Biochemist: How does an antibody grip a surface that mixes positively charged arginines with aliphatic and aromatic side chains? That is the problem posed by this MarR family EPS-associated transcriptional regulator from Pseudomonadota.

The target sequence is: MPPPDELDLHLLRELSADPATSQRSLARRLGVSVGRINFCLRALADKGWIKASNFRRSDHKWAYAYLMTPTGVEQKLRLTRAFLQRKTLEYDRLTAELANLRREVAELPANERE

The starting Fv, numbered sequentially along each chain, is: VH: QVQLQQSGPRLVRPSQTLSLTCAISGDSISNGEYYWSWIRQSPSRGLEWLGRTFLGFPQENDYAVSVKSRITVNPDTSRNQFTLQLNSVTPEDTALYYCARNIIDEEKFDIWGQGTLVTVSS VL: QSALTQPASVSGSPGQSITISCTGTSSNIGYSDYVSWYQQHPDKAPKVLLYEVSKRPSGVSSRFSGSKSGNTASLTISGLQAEDQADYHCSSVDSNDLTVFGGGTKLTVL

Modelled complex:
């Protein structure tokens, strides 16, 4: 189930780097719609992993910063470890496939190997 | 198919409150992809953005500086509609009023209500 | 008045190209590429013609093109047709993420 957990991890990483980033900016960087970002941010807040904190951006405009909670930091670490594990398994599978292909090539007649 | 249907009085006396309603069909006012906006067109034909409501997360209202002291945009999730309330109107507020859906990702107003010509006169 | 400046009127003959300007500031048109253009025929609501400076929604003719340089955006209509006679409005997003419109341009096809 990488897509939902993967988007959560990417969001938490972006918010760690820039808590005051806009949802429009997040959507562009992650290649998803603003609606998808908004839905995911709401879900992270409902789980208690982030908080939206209001602040003054200009004379007549307020904006939000999305701050990770202690639970959110813990969950980001859990998701990072899970992501690393999945990528390690993918690497191992690809490595095995390449080894098989190298053996198949090595068993071809000498004139086909050239 | 998404449609915006406007309703409200067409004549308002000076110093009173102008109140218009925009009913949404075919989409949810809580959809985080859209702002729901009020725009008016004055007798000089200029479009003027007045304000918007956003019921995604976090919920927000934003208003044009020119009307900020007098305007409120009120969402109603149970009826899937939003209202414009403009206080202390003067004849300068006589205009054709539109509600419109604003696609946030593209920053465009893709669906408009039918328009309501509001006259402010004694 | 209007945050963005457009000429009040423009005219051209069928087959010609015309350009409508939309001038703002570094706080709106110079700030971002969220520039849109709307076409409005009499007694109709505006319809989006271009967005993000130069992108055309599905169904909009390639005769309509847009560009931006500094604080000025431009709408160009090539191969002018009688049906192009309408009002044209530009919009932008300012540095507070709020929408601003131009004053509008009446295009007359001669």
């Amino acid at each position: 189930m990488p897509p939902p957990d993967e988007l959560d991890l990417h969001l938490l990483r972006e918010l760690s780097a820039d808590p005051a980033t806009s949802q429009r900016s997040l959507a562009r960087r992650l290649g998803v719609s603003v609606g998808r970002i908004n839905f995911c941010l709401r879900a992270l807040a409902d789980k208690g992993w982030i908080k939206a904190s209001n602040f003054r951006r200009s004379d007549h405009k307020w904006a939000y910063a999305y701050l990770m909670t202690p639970t959110g930091v813990e969950q980001k670490l859990r998701l990072t470890r899970a992501f690393l594990q999945r990528k390690t398994l993918e690497y191992d599978r690809l490595t095995a496939e390449l080894a098989n292909l190298r053996r198949e090539v090595a068993e071809l007649p000498a004139n086909e190997r050239e | 198919q998404v449609q915006l249907q406007q309703s409200g009085p067409r004549l308002v006396r000076p110093s009173q409150t102008l109140s218009l309603t925009c009913a949404i069909s075919g989409d949810s006012i809580s959809n985080g992809e859209y702002y729901w906006s009020w725009i008016r067109q004055s007798p000089s034909r200029g479009l003027e953005w007045l304000g918007r409501t956003f019921l995604g997360f976090p919920q927000e209202n934003d208003y044009a500086v020119s009307v900020k002291s007098r305007i409120t945009v009120n969402p109603d999730t149970s009826r899937n509609q939003f209202t414009l309330q403009l206080n202390s109107v003067t004849p300068e507020d006589t205009a054709l009023y539109y509600c419109a859906r604003n696609i946030i990702d593209e920053e465009k107003f893709d669906i408009w209500g039918q328009g309501t010509l509001v006259t402010v006169s004694s | 008045q209007s945050a963005l400046t457009q000429p009040a009127s423009v005219s051209g003959s069928p087959g010609q190209s015309i350009t409508i300007s939309c001038t703002g500031t570094s706080s709106n048109i110079g700030y971002s590429d969220y520039v849109s253009w709307y076409q409005q025929h009499p007694d109709k609501a505006p319809k989006v013609l271009l967005y993000e400076v130069s992108k055309r929604p599905s169904g909009v003719s390639s005769r309509f093109s847009g560009s931006k340089s500094g604080n000025t955006a431009s709408l160009t209509i090539s191969g002018l047709q009688a049906e192009d006679q309408a009002d044209y409005h530009c919009s932008s997003v300012d540095s507070n993420d709020l929408t601003v419109f131009g004053g509008g341009t009446k295009l007359t096809v001669l």

Structural biologist: Every structure and binding effect here is computed, not measured. I label antibody residues VH or VL; all others are the target's.

Biochemist: Does VH F54Y + VL N96D reduce binding against the starting baseline?

Structural biologist: No, predicted binding holds. In CDR-H2, VH Tyr54 turns a glancing contact with Asn38 into a hydrogen bond. In CDR-L3, VL Asp96 keeps the bond to Ser58 but trades His60 for Lys61. Neither edit is kept.

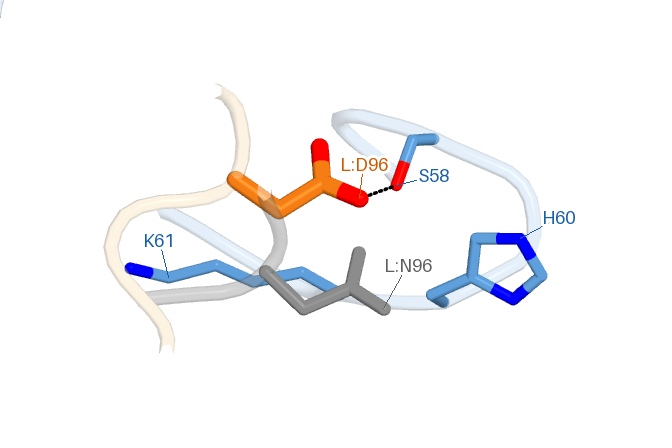
VL N96D beside Ser58, His60 and Lys61, with the old side chain gray, the new orange and target residues blue. Only one of the repeated predictions is pictured each time, with dashes for its possible hydrogen bonds; the text goes by what most predictions agree on, which may be fewer bonds.

Biochemist: Is binding stronger or weaker with VH L55E + VH Q59Y?

Structural biologist: Neither; it is modelled as about equal. Within CDR-H2, VH Glu55 loses a backbone hydrogen bond to Arg42 while VH Tyr59 gains one to Tyr64, perhaps an even exchange. The baseline stays.

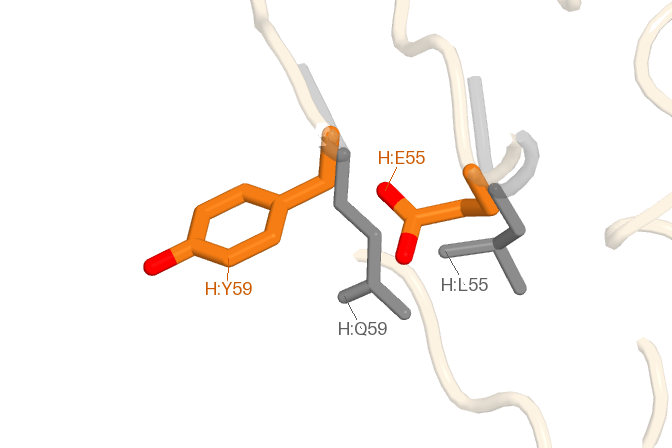
VH L55E and VH Q59Y, with no target residue near enough to draw.

Biochemist: Tell me whether VH Y35D + VH Q59M gains or loses affinity.

Structural biologist: It gains predicted affinity and becomes the baseline. In CDR-H1, VH Tyr35 only grazes the helical Arg24, whereas aspartate forms a salt bridge. VH Met59, like the glutamine, just brushes Tyr64. Charge pairing is the likelier cause, but the pose also shifts: VH Arg52 settles against Arg24 and VH Phe54 against Gln23, while VH Ile104 loses its backbone bond to Arg24.

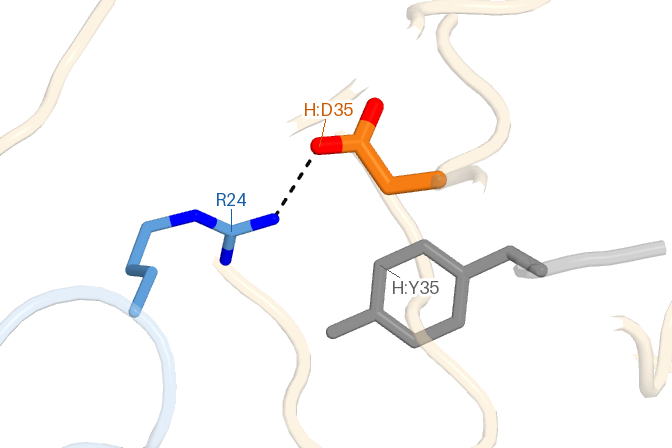
VH Y35D beside target Arg24.

Biochemist: Does VH D35V + VH G56L reduce binding?

Structural biologist: Yes, sharply in the prediction, with no reliable pose. Valine cannot keep the Arg24 salt bridge, and leucine may crowd the spot where VH Gly56 skims Gln23, Asn38 and Arg42.

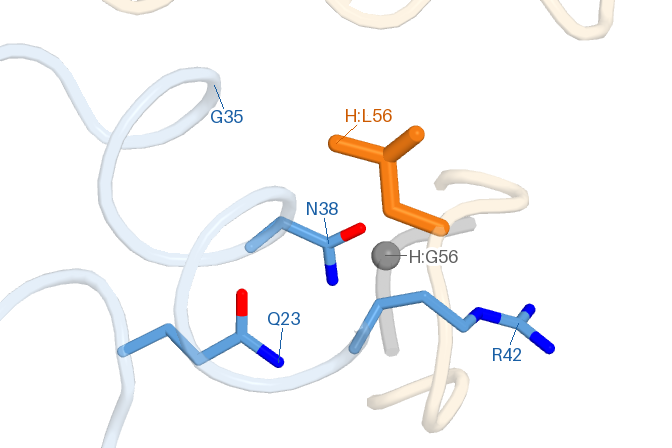
VH G56L among target Gln23, Gly35, Asn38 and Arg42.

Biochemist: Pick the word for VH R52L + VL Y34A: stronger or weaker?

Structural biologist: Much weaker, as computed, with no convincing placement. VH Arg52 lies against Arg24 despite their like charges, and VL Tyr34 in CDR-L1 rests on Arg28. Losing that packing may outweigh any relief from repulsion.

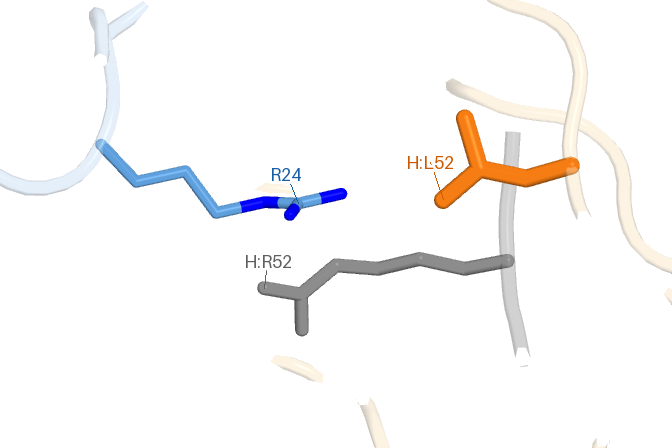
VH R52L beside target Arg24.

Biochemist: Does the VH G56F + VH E107D variant gain or lose affinity?

Structural biologist: It is predicted to lose heavily, and its pose is uncertain. A ring may not fit in glycine's place, and shortening VH Glu107 in CDR-H3 could break its salt bridge with Arg28.

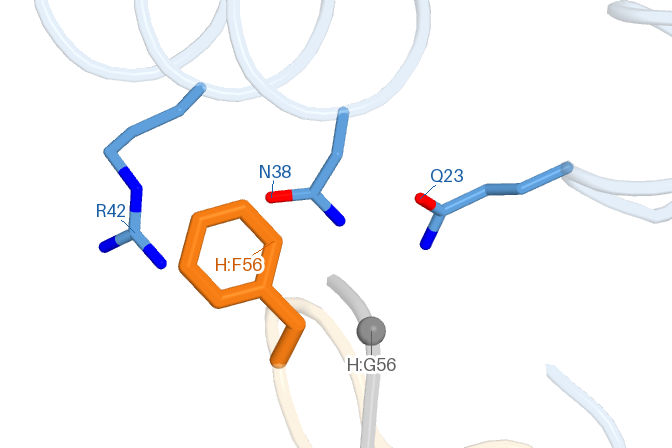
VH G56F among target Gln23, Asn38 and Arg42.

Biochemist: Does VH E60K + VL Y34N reduce binding?

Structural biologist: Yes, modelled binding falls steeply, leaving no dependable pose. VH Glu60 hydrogen-bonds to both the backbone and side chain of Gln23, and lysine cannot replace it as an acceptor. Asparagine also offers Arg28 less surface than VL Tyr34 does.

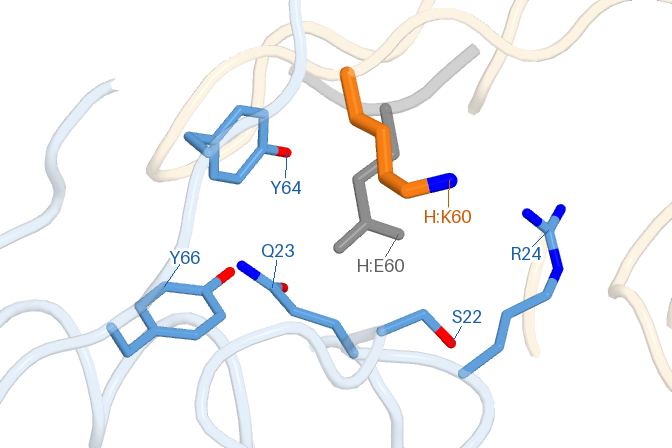
VH E60K with target Ser22, Gln23, Arg24, Tyr64 and Tyr66.

Biochemist: Stronger or weaker for VH D105Y + VL Y34E?

Structural biologist: Far weaker by prediction, with the new contacts unresolved. In CDR-H3, VH Asp105 touches Ser33 and bonds to the Val34 backbone, where tyrosine may be too bulky. Glutamate might pair with Arg28, but it removes the ring resting there.

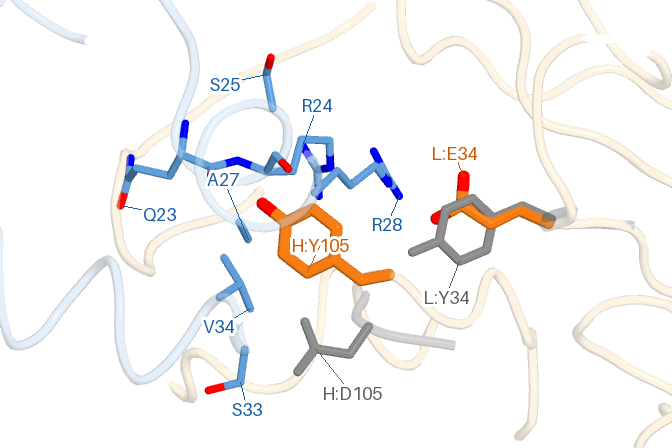
VH D105Y and VL Y34E laid onto the baseline pose, near target Arg24, Arg28, Ser33 and Val34.

Biochemist: Tell me whether VH G56N + VL D97K gains or loses affinity.

Structural biologist: It loses much of its computed affinity and has no trustworthy pose. VL Asp97 in CDR-L3 contacts Arg24 and pairs with Arg28, so lysine probably meets repulsion. Replacing VH Gly56 may contribute too.

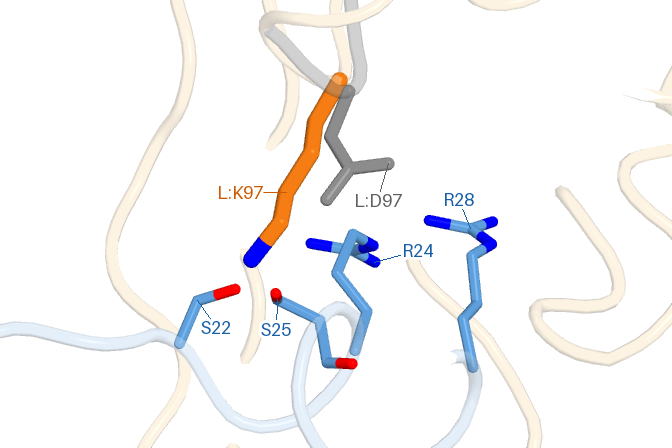
VL D97K laid onto the baseline pose, near target Ser22, Arg24, Ser25 and Arg28.

Biochemist: Does VH F57M + VH E107Q reduce binding?

Structural biologist: Yes, a large drop is predicted, without a clear pose. VH Phe57 packs against Leu41, Arg42 and Ala45 on a helix, which flexible methionine may cover less well. Glutamine removes the charge that pairs VH Glu107 with Arg28.

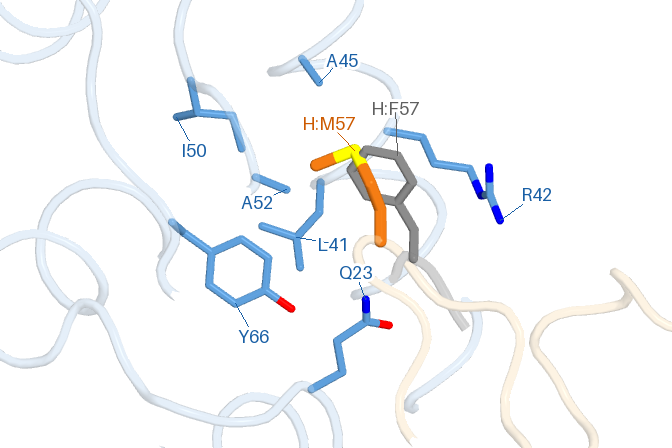
VH F57M near target Leu41, Arg42, Ala45 and Tyr66.

Biochemist: Which describes VH F57D + VH E60Q, stronger or weaker?

Structural biologist: Much weaker in the model, with no settled placement. Aspartate would bring charge into the ring's largely nonpolar patch, while glutamine may weaken the bonds to Gln23.

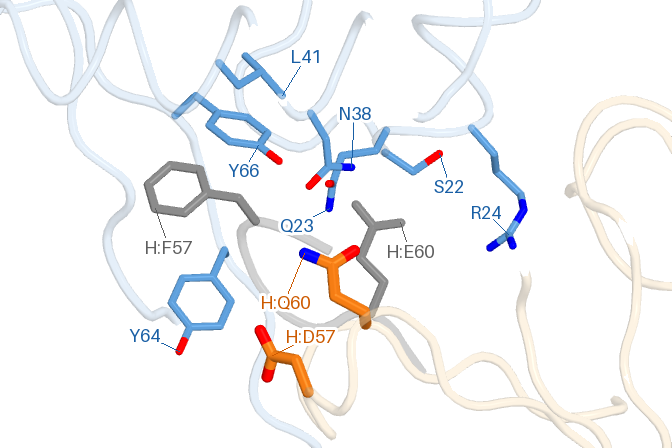
VH F57D and VH E60Q laid onto the baseline pose, near target Gln23, Asn38, Leu41 and Tyr66.

Biochemist: Does VH P58V + VH D105G gain or lose affinity?

Structural biologist: Neither; predicted affinity is about unchanged, and the baseline stays. VH Val58 keeps proline's Gln23 backbone bond and Tyr64 packing but loses Tyr66, which VH Phe57 now packs against. VH Gly105 makes no lasting contact, suggesting the aspartate is dispensable here. VH Glu107 loses its Arg28 salt bridge as VL Asp97 gains one with Arg24.

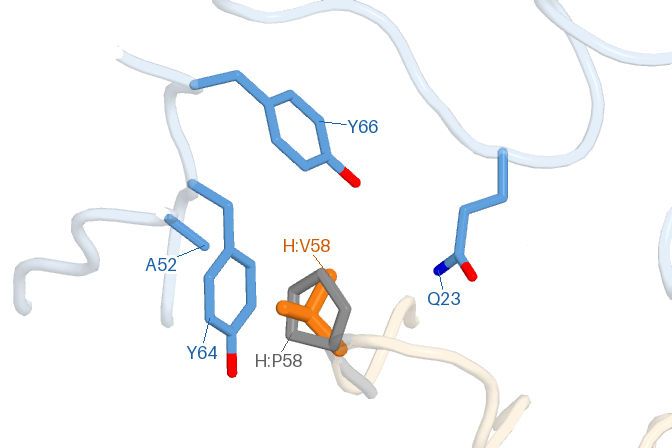
VH P58V with target Gln23, Ala52, Tyr64 and Tyr66.

Biochemist: Does VH R52E + VH F57Y reduce binding?

Structural biologist: Yes, greatly, as modelled, and no pose is credible. Glutamate looks complementary to Arg24 but may sacrifice the packing of VH Arg52. Tyrosine's hydroxyl may also sit poorly near Leu41 and Ala45. The two effects cannot be separated.

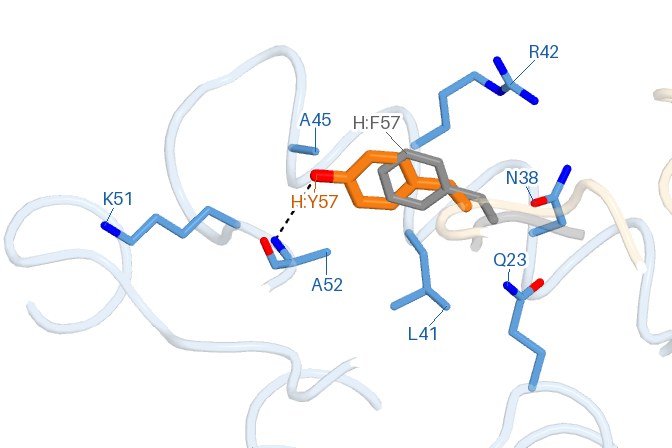
VH F57Y near target Leu41, Arg42, Ala45 and Ala52.

Biochemist: Stronger or weaker for VH P58I + VL D97E?

Structural biologist: Far stronger by prediction, so this becomes the baseline. VH Ile58 keeps proline's contacts with Gln23, Tyr64 and Tyr66 and adds Ala52. Nearby, VH Phe57 gains packing against Tyr66, and VH Met59 gains Trp62 packing and a backbone bond to Asn54. VL Glu97 still touches Arg24 but loses the Arg28 salt bridge. Fuller coverage of the target's strands plausibly explains the gain, though neither edit is isolated.

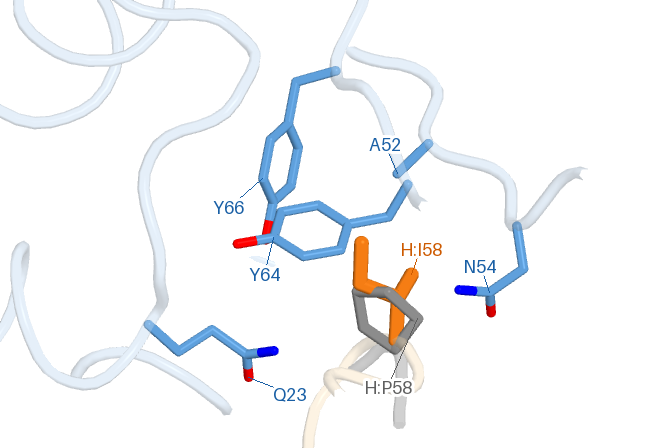
VH P58I with target Gln23, Ala52, Asn54, Tyr64 and Tyr66.

Biochemist: Tell me whether VH G56R + VH E60D gains or loses affinity.

Structural biologist: It is expected to lose a great deal, with no reliable pose. VH Gly56 has a backbone bond to Arg42, where arginine would add bulk and like charge. The shorter VH Asp60 may fail to reach Gln23.

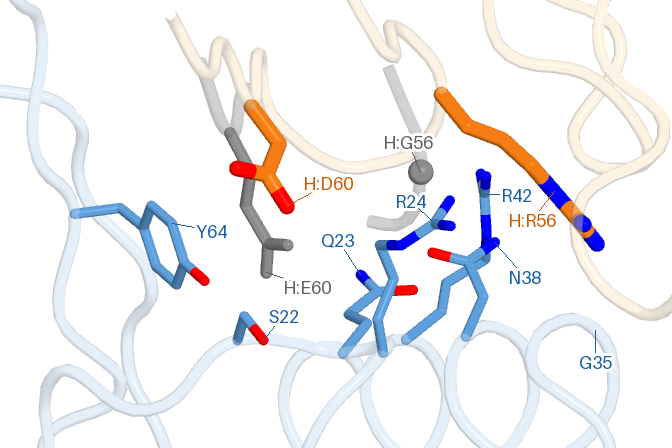
VH G56R and VH E60D near target Ser22, Gln23, Asn38, Arg42 and Tyr64.

Biochemist: Which variant ranks highest overall?

Structural biologist: The one carrying VH Y35D + VH P58I + VH Q59M + VL D97E. Its predicted binding is far better than the start's, with moderate confidence in the interface.

Its sequence is: VH: QVQLQQSGPRLVRPSQTLSLTCAISGDSISNGEYDWSWIRQSPSRGLEWLGRTFLGFIMENDYAVSVKSRITVNPDTSRNQFTLQLNSVTPEDTALYYCARNIIDEEKFDIWGQGTLVTVSS VL: QSALTQPASVSGSPGQSITISCTGTSSNIGYSDYVSWYQQHPDKAPKVLLYEVSKRPSGVSSRFSGSKSGNTASLTISGLQAEDQADYHCSSVDSNELTVFGGGTKLTVL

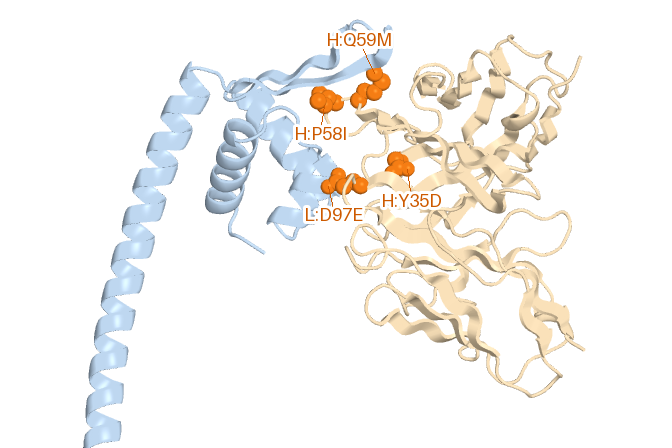
The whole final complex, target pale blue and binder pale orange, with side chains that differ from the start as orange spheres.

Biochemist: So what does this target want from a binder?

Structural biologist: The predictions favor a hydrophobic CDR-H2 stretch: VH Phe57 against Leu41 and Ala45, VH Ile58 across Ala52, Tyr64 and Tyr66, and VH Met59 on Trp62. Flanking it are tiny VH Gly56 by Arg42 and VH Glu60 bonding to Gln23. Around Arg24 and Arg28, they favor the acids VH Asp35, VH Glu107 and VL Glu97, with packing from VH Arg52 and VL Tyr34.

They argue against enlarging VH Gly56, replacing the rings of VH Phe57 or VL Tyr34, swapping out VH Arg52, shortening or neutralizing VH Glu60 or VH Glu107, and turning interface acids into lysine. Because every edit comes paired, each preference remains an inference.